# A nanobody at the loops of 3-dehydroquinate dehydratase

A glutamine in one loop of bacterial 3-dehydroquinate dehydratase lay against the starting nanobody, hydrogen-bonded to the backbone of its CDR2. This residue and its surroundings formed the target site. All structures and outcomes below were computed from a model of the interface, and none was measured.

Target sequence: MAKKQIEPGTKPLICTPLVGTTKELIFEQLQQVLSKRPDVIEWRADFFQDIANTDAVVAIAKQIQALCGDAPLIFTIRSQFEGGQPIALSDAEVIELDAAICKAAAAEYVDCELRNDLQRINKLRQAASQSGTKIIGSFHNFHQTPSRADIVNKLAEAAEKQLDVAKVAVMPQTLEDVLTLLSATLEAKSRLSIPLITMSMGKYGMVSRMIGGVFGTSLTFAVGAQASAPGQVPIEELRTVLQTVENTMGN

Starting nanobody: EVQLVESGGGLVQPGGSLRLSCAASGRINSIGNLGWYRQAPGKGRELVAGINARNGYTGYADSVKGRFTISRDNAKNTLYLQMNSLRPEDTAVYYCAFKKFIEGVGPLGLAYYWGQGTLVTVSS

Predicted complex (target, then binder):
């Protein structure tokens, strides 16, 4: 089955993460999420209790992938420095696990944090090229919004390192911070040829999840389960908003 | 619902040591994390050390590896940061934080609960 691709455009794909701590919880969550027909599934493997067991991780990724139909799977181990869980793997061991996912073709995309040194990034690029797996070069700041120029430079860094997708997520303290993120996205869209994933997080930034496609984001995130906090958007509501924007713009 | 109170900051000479404490009250669940963050004057807030509340695994920023140790006393619901071999660049307000997962906000829905901060000054 042909998988959807993260590509530049005005209507971003809707991604929903899986965060189960056990295999059973991961697949229970997957069943609930798939009924809502997200465009992309992300597995946040940093939540998985047996993440140090490479064979188990690869097998679970293949099983998720097989159930996703035309939705691509993003395999993500998010570090504690960028909002994830502390885990019993070094940065080098994380890259080796990412490479194992690539070699098994167990996901269409693998997330790689730009904070990794170039040697680790190049090692992952080599493994990914063998299977056609694409790499999302990512940066997350859960505390503040950097300057417009710093955001553009971070997005450009992914392209400079020959990664396939650039991702930046930042935390607004003000509505002006949301404008900063959107402005940076628009500038990067005009300068870079790879797809962009950007978001302003939290309650202030939720508008960027709805309208960011106009400014150049190719992926946005929605909850697969019940909304439980300000700023969460269910898949169905987000889909309606994205369709309205697309129709109104005459695309 | 989670409240965090830091203590132990102060003035110390380069090469000295300090131990920060964070008393936590309220419910800390297995999906959340505890951590120490710092903010130097004119800089953004950065993670120094984190501990996974479920399994106790720790992680450190490169700038503090080998000098700082995070630990937790579950019986006292207290988080510690042992800071050794302090340098002037470690001068900052140090914050204890609890990071709780809230699905669907940002790339992964996280809420941070912060303490008030405690000032550490390393003066040469």
């Amino acid at each position: 089955m042909a998988k959807k691709q993260i590509e530049p455009g005005t209507k971003p794909l809707i991604c929903t993460p899986l965060v189960g701590t056990t295999k059973e919880l991961i697949f229970e969550q997957l069943q609930q999420v798939l009924s809502k027909r997200p465009d992309v599934i992300e597995w946040r493997a940093d939540f998985f209790q047996d993440i140090a067991n490479t064979d188990a991780v690869v097998a679970i990724a293949k099983q998720i992938q097989a159930l996703c139909g035309d939705a691509p799977l993003i395999f993500t181990i998010r570090s504690q420095f960028e909002g994830g869980q502390p885990i019993a793997l070094s940065d080098a061991e994380v890259i080796e696990l990412d490479a194992a996912i690539c070699k098994a073709a167990a996901a269409e995309y693998v997330d790689c944090e730009l904070r990794n040194d170039l040697q680790r990034i190049n090692k992952l690029r080599q493994a990914a090229s063998q299977s056609g797996t694409k790499i999302i070069g990512s940066f997350h700041n859960f505390h503040q919004t950097p300057s417009r120029a710093d955001i553009v430079n971070k997005l450009a860094e992914a392209a400079e390192k020959q990664l396939d997708v650039a991702k930046v997520a930042v935390m607004p303290q003000t509505l002006e911070d949301v404008l900063t993120l959107l402005s940076a996205t628009l500038e990067a869209k005009s300068r870079l040829s790879i797809p962009l994933i950007t978001m302003s997080m939290g309650k202030y930034g939720m508008v960027s999840r709805m309208i960011g496609g106009v400014f150049g984001t190719s992926l946005t995130f929605a909850v697969g389960a019940q909304a439980s906090a300000p700023g969460q958007v269910p898949i169905e509501e987000l889909r309606t908003v994205l369709q309205t924007v697309e129709n109104t713009m005459g695309n | 619902e989670v409240q965090l109170v830091e203590s132990g900051g102060g003035l110390v000479q380069p090469g000295g040591s300090l131990r920060l404490s964070c008393a936590a009250s309220g419910r800390i669940n297995s999906i959340g994390n505890l951590g120490w963050y710092r903010q130097a004057p004119g800089k953004g807030r950065e993670l120094v050390a984190g501990i996974n509340a479920r399994n106790g695994y720790t992680g450190y920023a490169d700038s503090v590896k080998g000098r700082f140790t995070i630990s937790r006393d579950n019986a006292k619901n207290t988080l510690y940061l042992q800071m050794n071999s302090l340098r002037p660049e470690d001068t900052a307000v140090y914050y204890c934080a609890f990071k709780k997962f809230i699905e669907g906000v940002g790339p992964l829905g996280l809420a941070y609960y912060w303490g008030q901060g405690t000032l550490v000054t390393v003066s040469s």

Numbering is sequential along each chain and follows no antibody scheme. The glutamine was the target's Gln80, in a loop running on to Ala88, and the nanobody's CDR3 reached the target's Phe47, Phe142, His143 and Gln232. Each step applied substitutions to the reference, the best nanobody so far, and was compared with it.

## The Gln80–Ala88 loop and Phe47

The first step was Asn33→Leu in CDR1, where the asparagine hydrogen-bonded to the backbone of the target's Gly84 and packed against Pro86. The variant underperformed in silico and was set aside. It could not be docked reliably, so its contacts were unknown, but a branched, nonpolar side chain may have fitted poorly so near the loop.

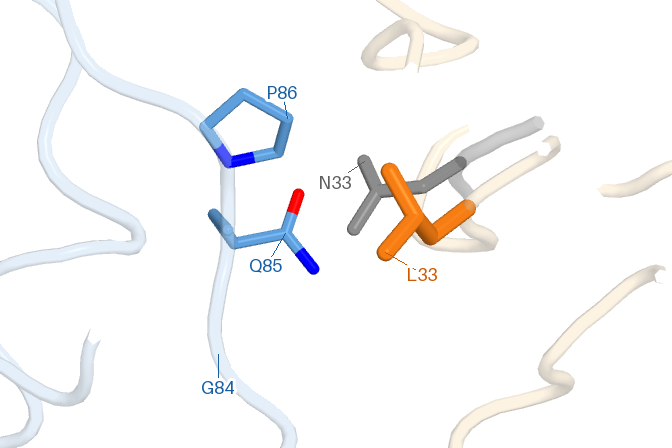
Asn33→Leu beside Gly84, Gln85 and Pro86, with the old side chain in gray, the new one in orange and target residues in blue. Dashes in these pictures mark polar contacts in a single prediction; the text counts only contacts that most of the models share.

Phe101→Asp replaced a CDR3 ring that rested on the target's Phe47. Predicted binding was essentially unchanged, and the reference stood. The aspartate only grazed Phe47, suggesting that the aromatic pairing had contributed little.

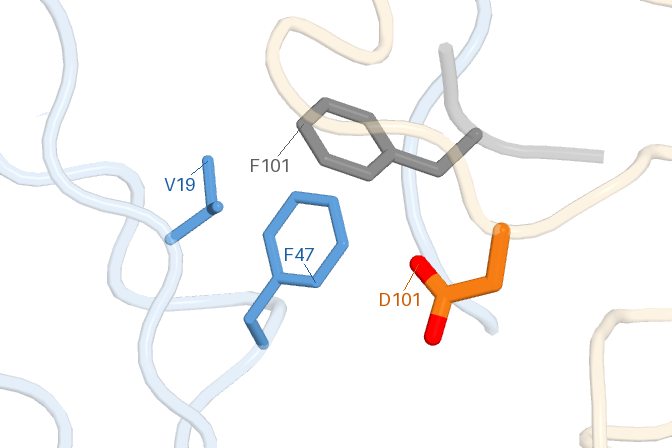
Phe101→Asp with the target's Val19 and Phe47.

Asn33→Leu/Tyr57→Asn/Gly106→Pro combined the leucine with changes in CDR2 and CDR3. Asn33 contacted the target's Gly84 and Pro86, Tyr57 lay on Ile87 and Ala88, and Gly106 had no stable partner. The combination was predicted to bind worse and was dropped. No dependable pose emerged. Leu33 might have been enough to explain this, leaving the effects of the other two unknown.

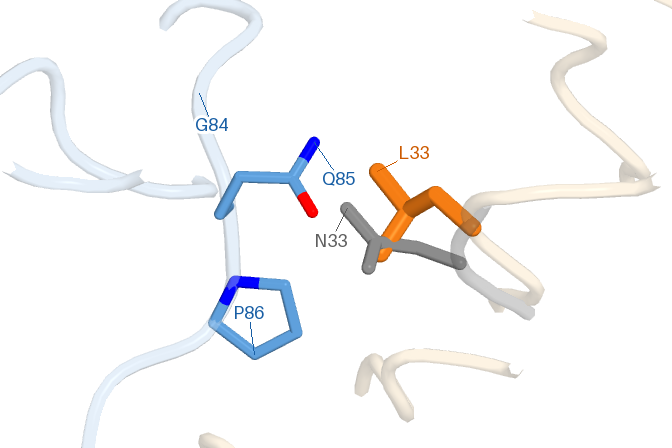
Asn33→Leu in the combined variant, with the target's Gly84, Gln85 and Pro86.

Lys99→Arg altered a CDR3 residue that donated a hydrogen bond to the backbone of the target's Gly84. This variant outperformed the reference in silico and replaced it. Arginine kept the bond and also packed against Gly83, while the nanobody's Asn33 gained a hydrogen bond to Gln85. The broad guanidinium group, with its several donors, probably suited the exposed carbonyls of this glycine-containing turn.

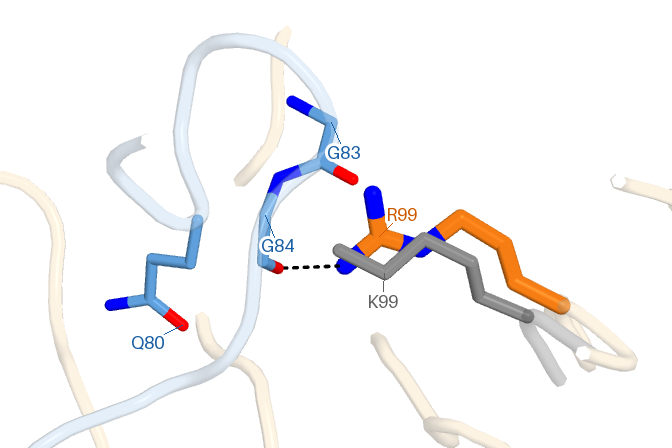
Lys99→Arg with the target's Gln80, Gly83 and Gly84.

Arg99→Glu reversed the charge of the residue facing the target's Gly83 and Gly84. The change was computed to be strongly unfavorable, and arginine stayed. The model found no convincing arrangement of the complex. A carboxylate cannot donate to backbone carbonyls and would tend to repel them, which fitted the order of arginine, lysine and glutamate here.

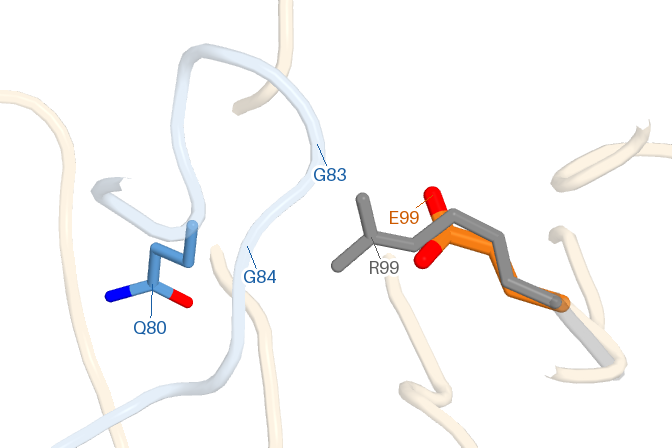
Arg99→Glu with the target's Gln80, Gly83 and Gly84.

## CDR2 and CDR3 across the site

In Gly50→Gln/Asn52→Tyr/Leu110→Asp, the glycine had bonded through its backbone to the target's Gln80. The asparagine had hydrogen-bonded to Gln85 and packed on Pro86, and the leucine had leaned on Phe142. The variant was expected to be a much weaker binder and was discarded. Its pose was too uncertain to interpret. Crowding in CDR2 and a charge against an aromatic ring were both plausible causes, but they could not be separated.

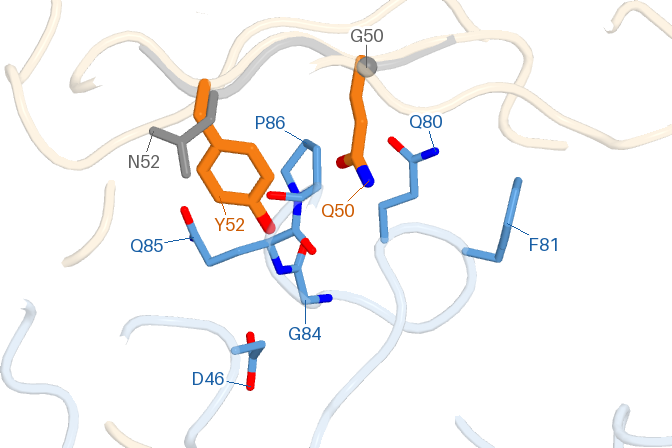
Asn52→Tyr and Gly50→Gln, laid onto the earlier design's pose, with the target's Asp46, Gln80, Phe81 and Gly84–Pro86.

Gly50→Tyr changed only the glycine whose backbone met the target's Gln80. It was far inferior by the score, so glycine remained. Again the complex had no reliable geometry. Since both variants with a side chain at position 50 fared badly, the close approach to Gln80 probably left little room for one.

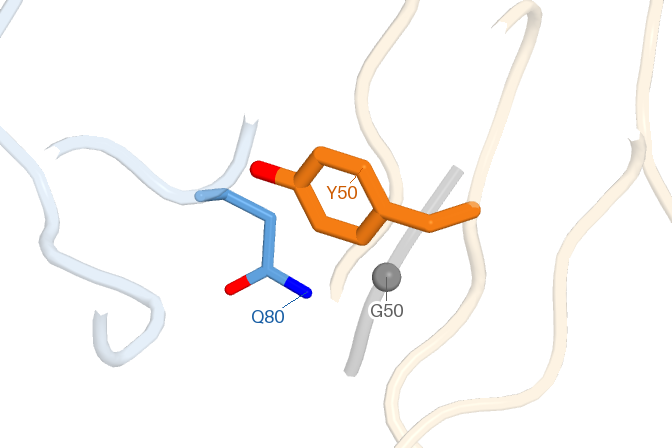
Gly50→Tyr with the target's Gln80.

Tyr57→Ala/Phe101→Val/Gly109→Glu came next. Tyr57 packed against the target's Ala88, Phe101 against Phe47 and Gln85, and Gly109 just brushed Gln232. The trio was predicted to bind better, and all three were carried forward. Ala57 settled on Ile87, Val101 still met Phe47, and Glu109 formed a salt bridge with Arg209 while packing on Gln232. The nanobody's Asn52 lost its bond to Gln85. The new charge pair was an attractive explanation, although no variant isolated it.

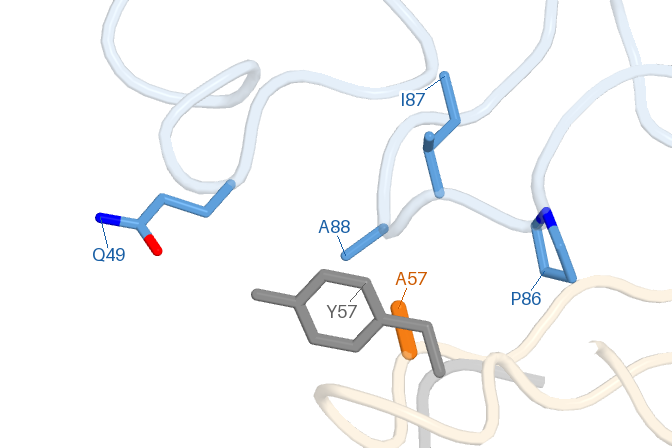
Tyr57→Ala with the target's Gln49, Pro86, Ile87 and Ala88.

Gly106→Thr added a side chain where CDR3 lightly touched the target's Val19. The effect was computed to be about neutral, and the substitution was not kept. Threonine made only glancing contact with Pro17 and Gln232. Elsewhere, the nanobody's Arg99 traded backbone bonds to Gln80 and Gly84 for one to Gly83, and its Leu110 left Gly83. Its Tyr37 and Pro107 gained packing on His143 and Phe47, respectively, so gains and losses may have cancelled.

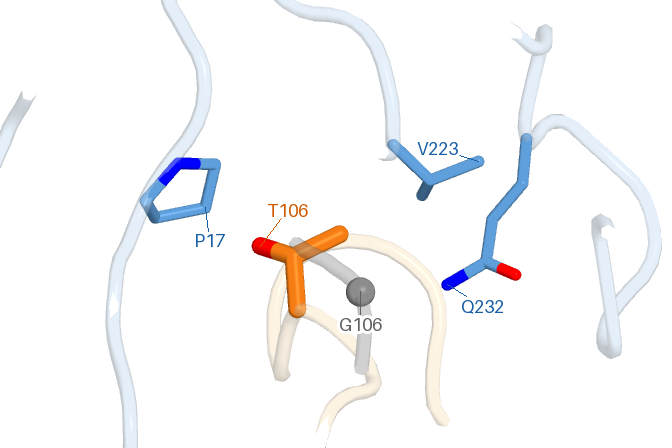
Gly106→Thr with the target's Pro17, Val223 and Gln232.

Gly59→Leu affected the other CDR2 glycine bonded through its backbone to the target's Gln80. The variant underperformed severely in silico and was rejected. Leucine packed on Phe81, but the bond to Gln80 disappeared, suggesting that added bulk had displaced the backbone. The nanobody's Arg99, Leu110 and Tyr37 shifted as in the preceding neutral step, so those movements were unlikely to explain the drop. A new bond from its Asn52 to the Pro86 backbone did not compensate.

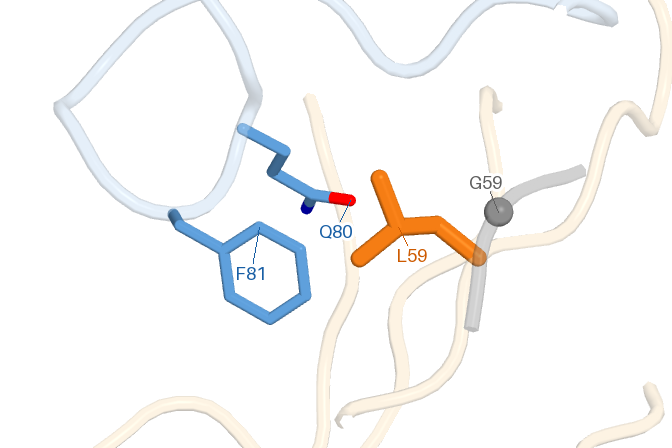
Gly59→Leu with the target's Gln80 and Phe81.

## The Gln232 region, Phe142 and the rim

Ile31→Leu/Val105→Phe/Tyr112→Phe involved an isoleucine that by then had no persistent contact, a valine skimming the target's Val223 and Gly224, and a tyrosine packed on His143. Superior by the score, this design became the reference. Leu31 packed on Phe47 and bonded through its backbone to Gln85. Phe105 spread across Met206, Arg209 and Gly231–Val233, and Phe112 met both Phe142 and His143. Fuller nonpolar packing probably helped, though each substitution's share was unknown.

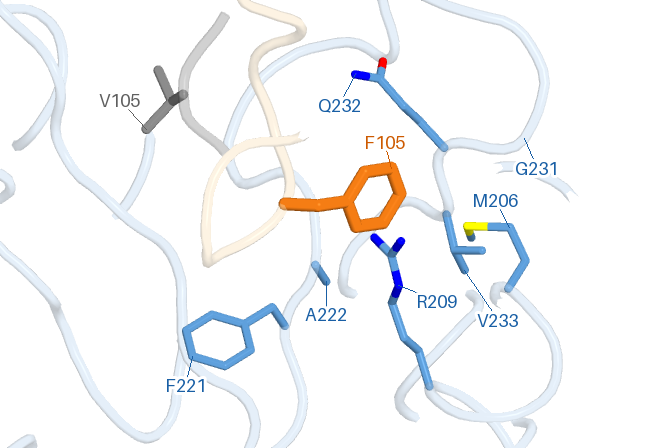
Val105→Phe, with the old binder laid onto the new pose, among the target's Met206, Arg209, Phe221, Ala222 and Gly231–Val233.

Before Ile51→Leu/Arg54→His/Phe112→Ile, Ile51 scarcely reached the target's Pro86. Arg54 packed on Thr21 and bonded to the Phe47 backbone, and Phe112 lay against Phe142 and His143. The variant was predicted to bind much worse and was abandoned. Leu51 remained marginal, neither His54 nor Ile112 held a steady contact, and the nanobody's Leu110 came away from Phe142. The shorter side chains at 54 and 112 seemed unable to reach their partners, but either or both could have been responsible.

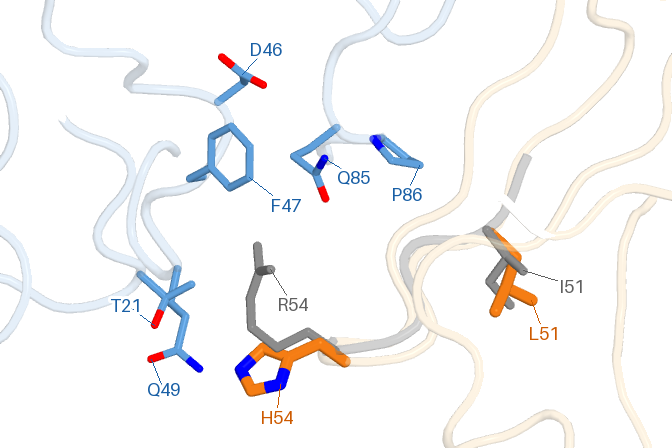
Arg54→His and Ile51→Leu with the target's Thr21, Asp46, Phe47, Gln49, Gln85 and Pro86.

Asn29→Phe changed a CDR1 residue with no lasting contact to the target. It was computed to be unfavorable, and asparagine was retained. The phenylalanine found no partner either, so the contacts did not explain the result.

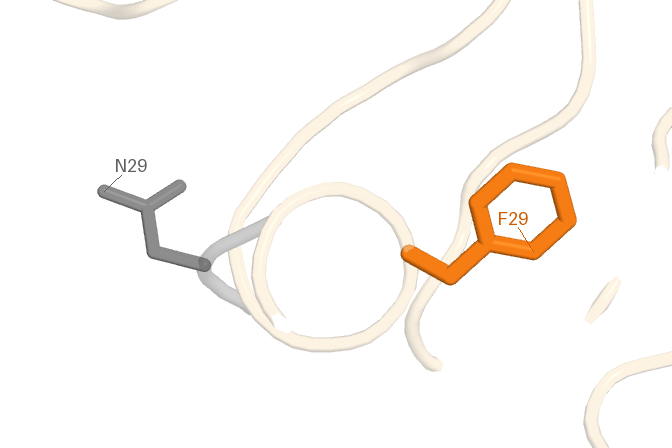
Asn29→Phe, with the old binder laid onto the new pose and no target residue near enough to be drawn.

Asn33→Ala shortened a residue that now only packed against the target's Pro86, without its earlier hydrogen bonds. The variant was expected to be a stronger binder and was adopted. Alanine preserved the Pro86 contact, perhaps while avoiding the burial of an unpaired amide. Together with the earlier leucine result, this suggested that small size mattered more here than hydrophobicity alone.

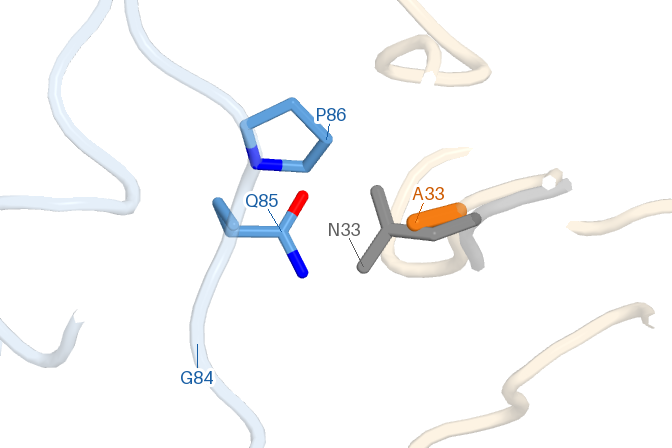
Asn33→Ala with the target's Gly84, Gln85 and Pro86.

Glu103→Lys/Phe105→Asn/Leu110→Met lay wholly in CDR3. Glu103 grazed the target's Ser228 and Gln232, Phe105 packed on Gly231 and Gln232, and Leu110 on Gly83 and Phe142. The set was inferior by the score and left the reference in place. Lys103 bonded through its backbone to Ser228 and Gln232, Met110 kept the leucine's partners, and Asn105 retained only Gln232. Loss of the ring's broad surface was a plausible cause, though it was not tested alone.

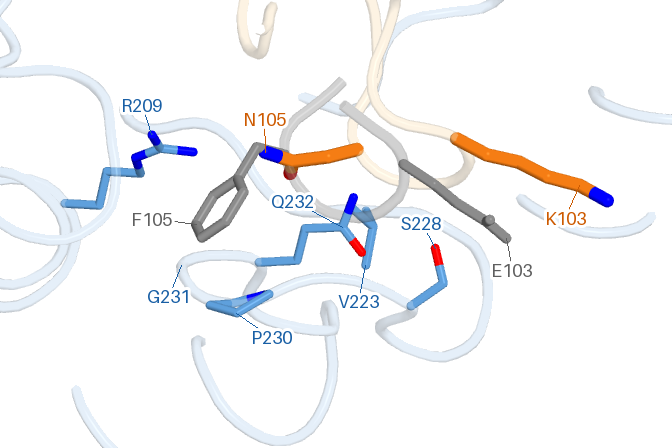
Phe105→Asn and Glu103→Lys with the target's Arg209, Val223, Ser228 and Pro230–Gln232.

## What the site favored

The best design was the reference established by Asn33→Ala. Relative to the start, it carried Ile31→Leu/Asn33→Ala/Tyr57→Ala/Lys99→Arg/Phe101→Val/Val105→Phe/Gly109→Glu/Tyr112→Phe. It was predicted to bind far better, with a confidently modelled interface.

Best design: EVQLVESGGGLVQPGGSLRLSCAASGRINSLGALGWYRQAPGKGRELVAGINARNGATGYADSVKGRFTISRDNAKNTLYLQMNSLRPEDTAVYYCAFRKVIEGFGPLELAFYWGQGTLVTVSS

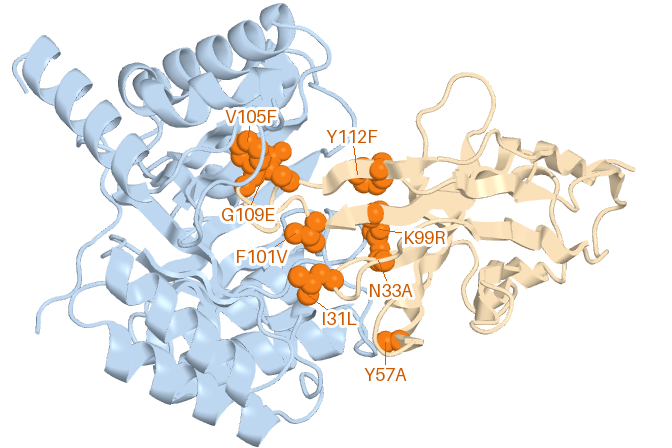
The whole final complex, with the target in pale blue, the nanobody in pale orange and side chains that differ from the start as orange spheres.

The predictions favored a close fit to the target's Gln80–Ala88 loop. This meant glycine at nanobody positions 50 and 59 for backbone bonds to Gln80, a small residue at 33 against Pro86, and arginine at 99 to donate to the loop's backbone. In the best design, Asn52 also bonded to Gln85 and the Pro86 backbone.

Around that loop, the favored design placed nonpolar side chains on the target's ring-bearing residues: Leu31, Val101 and Pro107 on Phe47, Leu110 and Phe112 on Phe142, and Phe112 and Trp114 on His143. Its Phe105 covered the target's Gly231 and Gln232, Glu109 paired with Arg209, and Arg54 reached Thr21. These preferences were less certain, resting on grouped substitutions or modelled contacts alone, and positions 101 and 106 each tolerated a quite different residue.

The predictions argued most strongly against bulk at nanobody positions 50 and 59 and a negative charge at 99. They also disfavored leucine at 33, phenylalanine at 29 and, more tentatively, smaller side chains at 54, 105 and 112.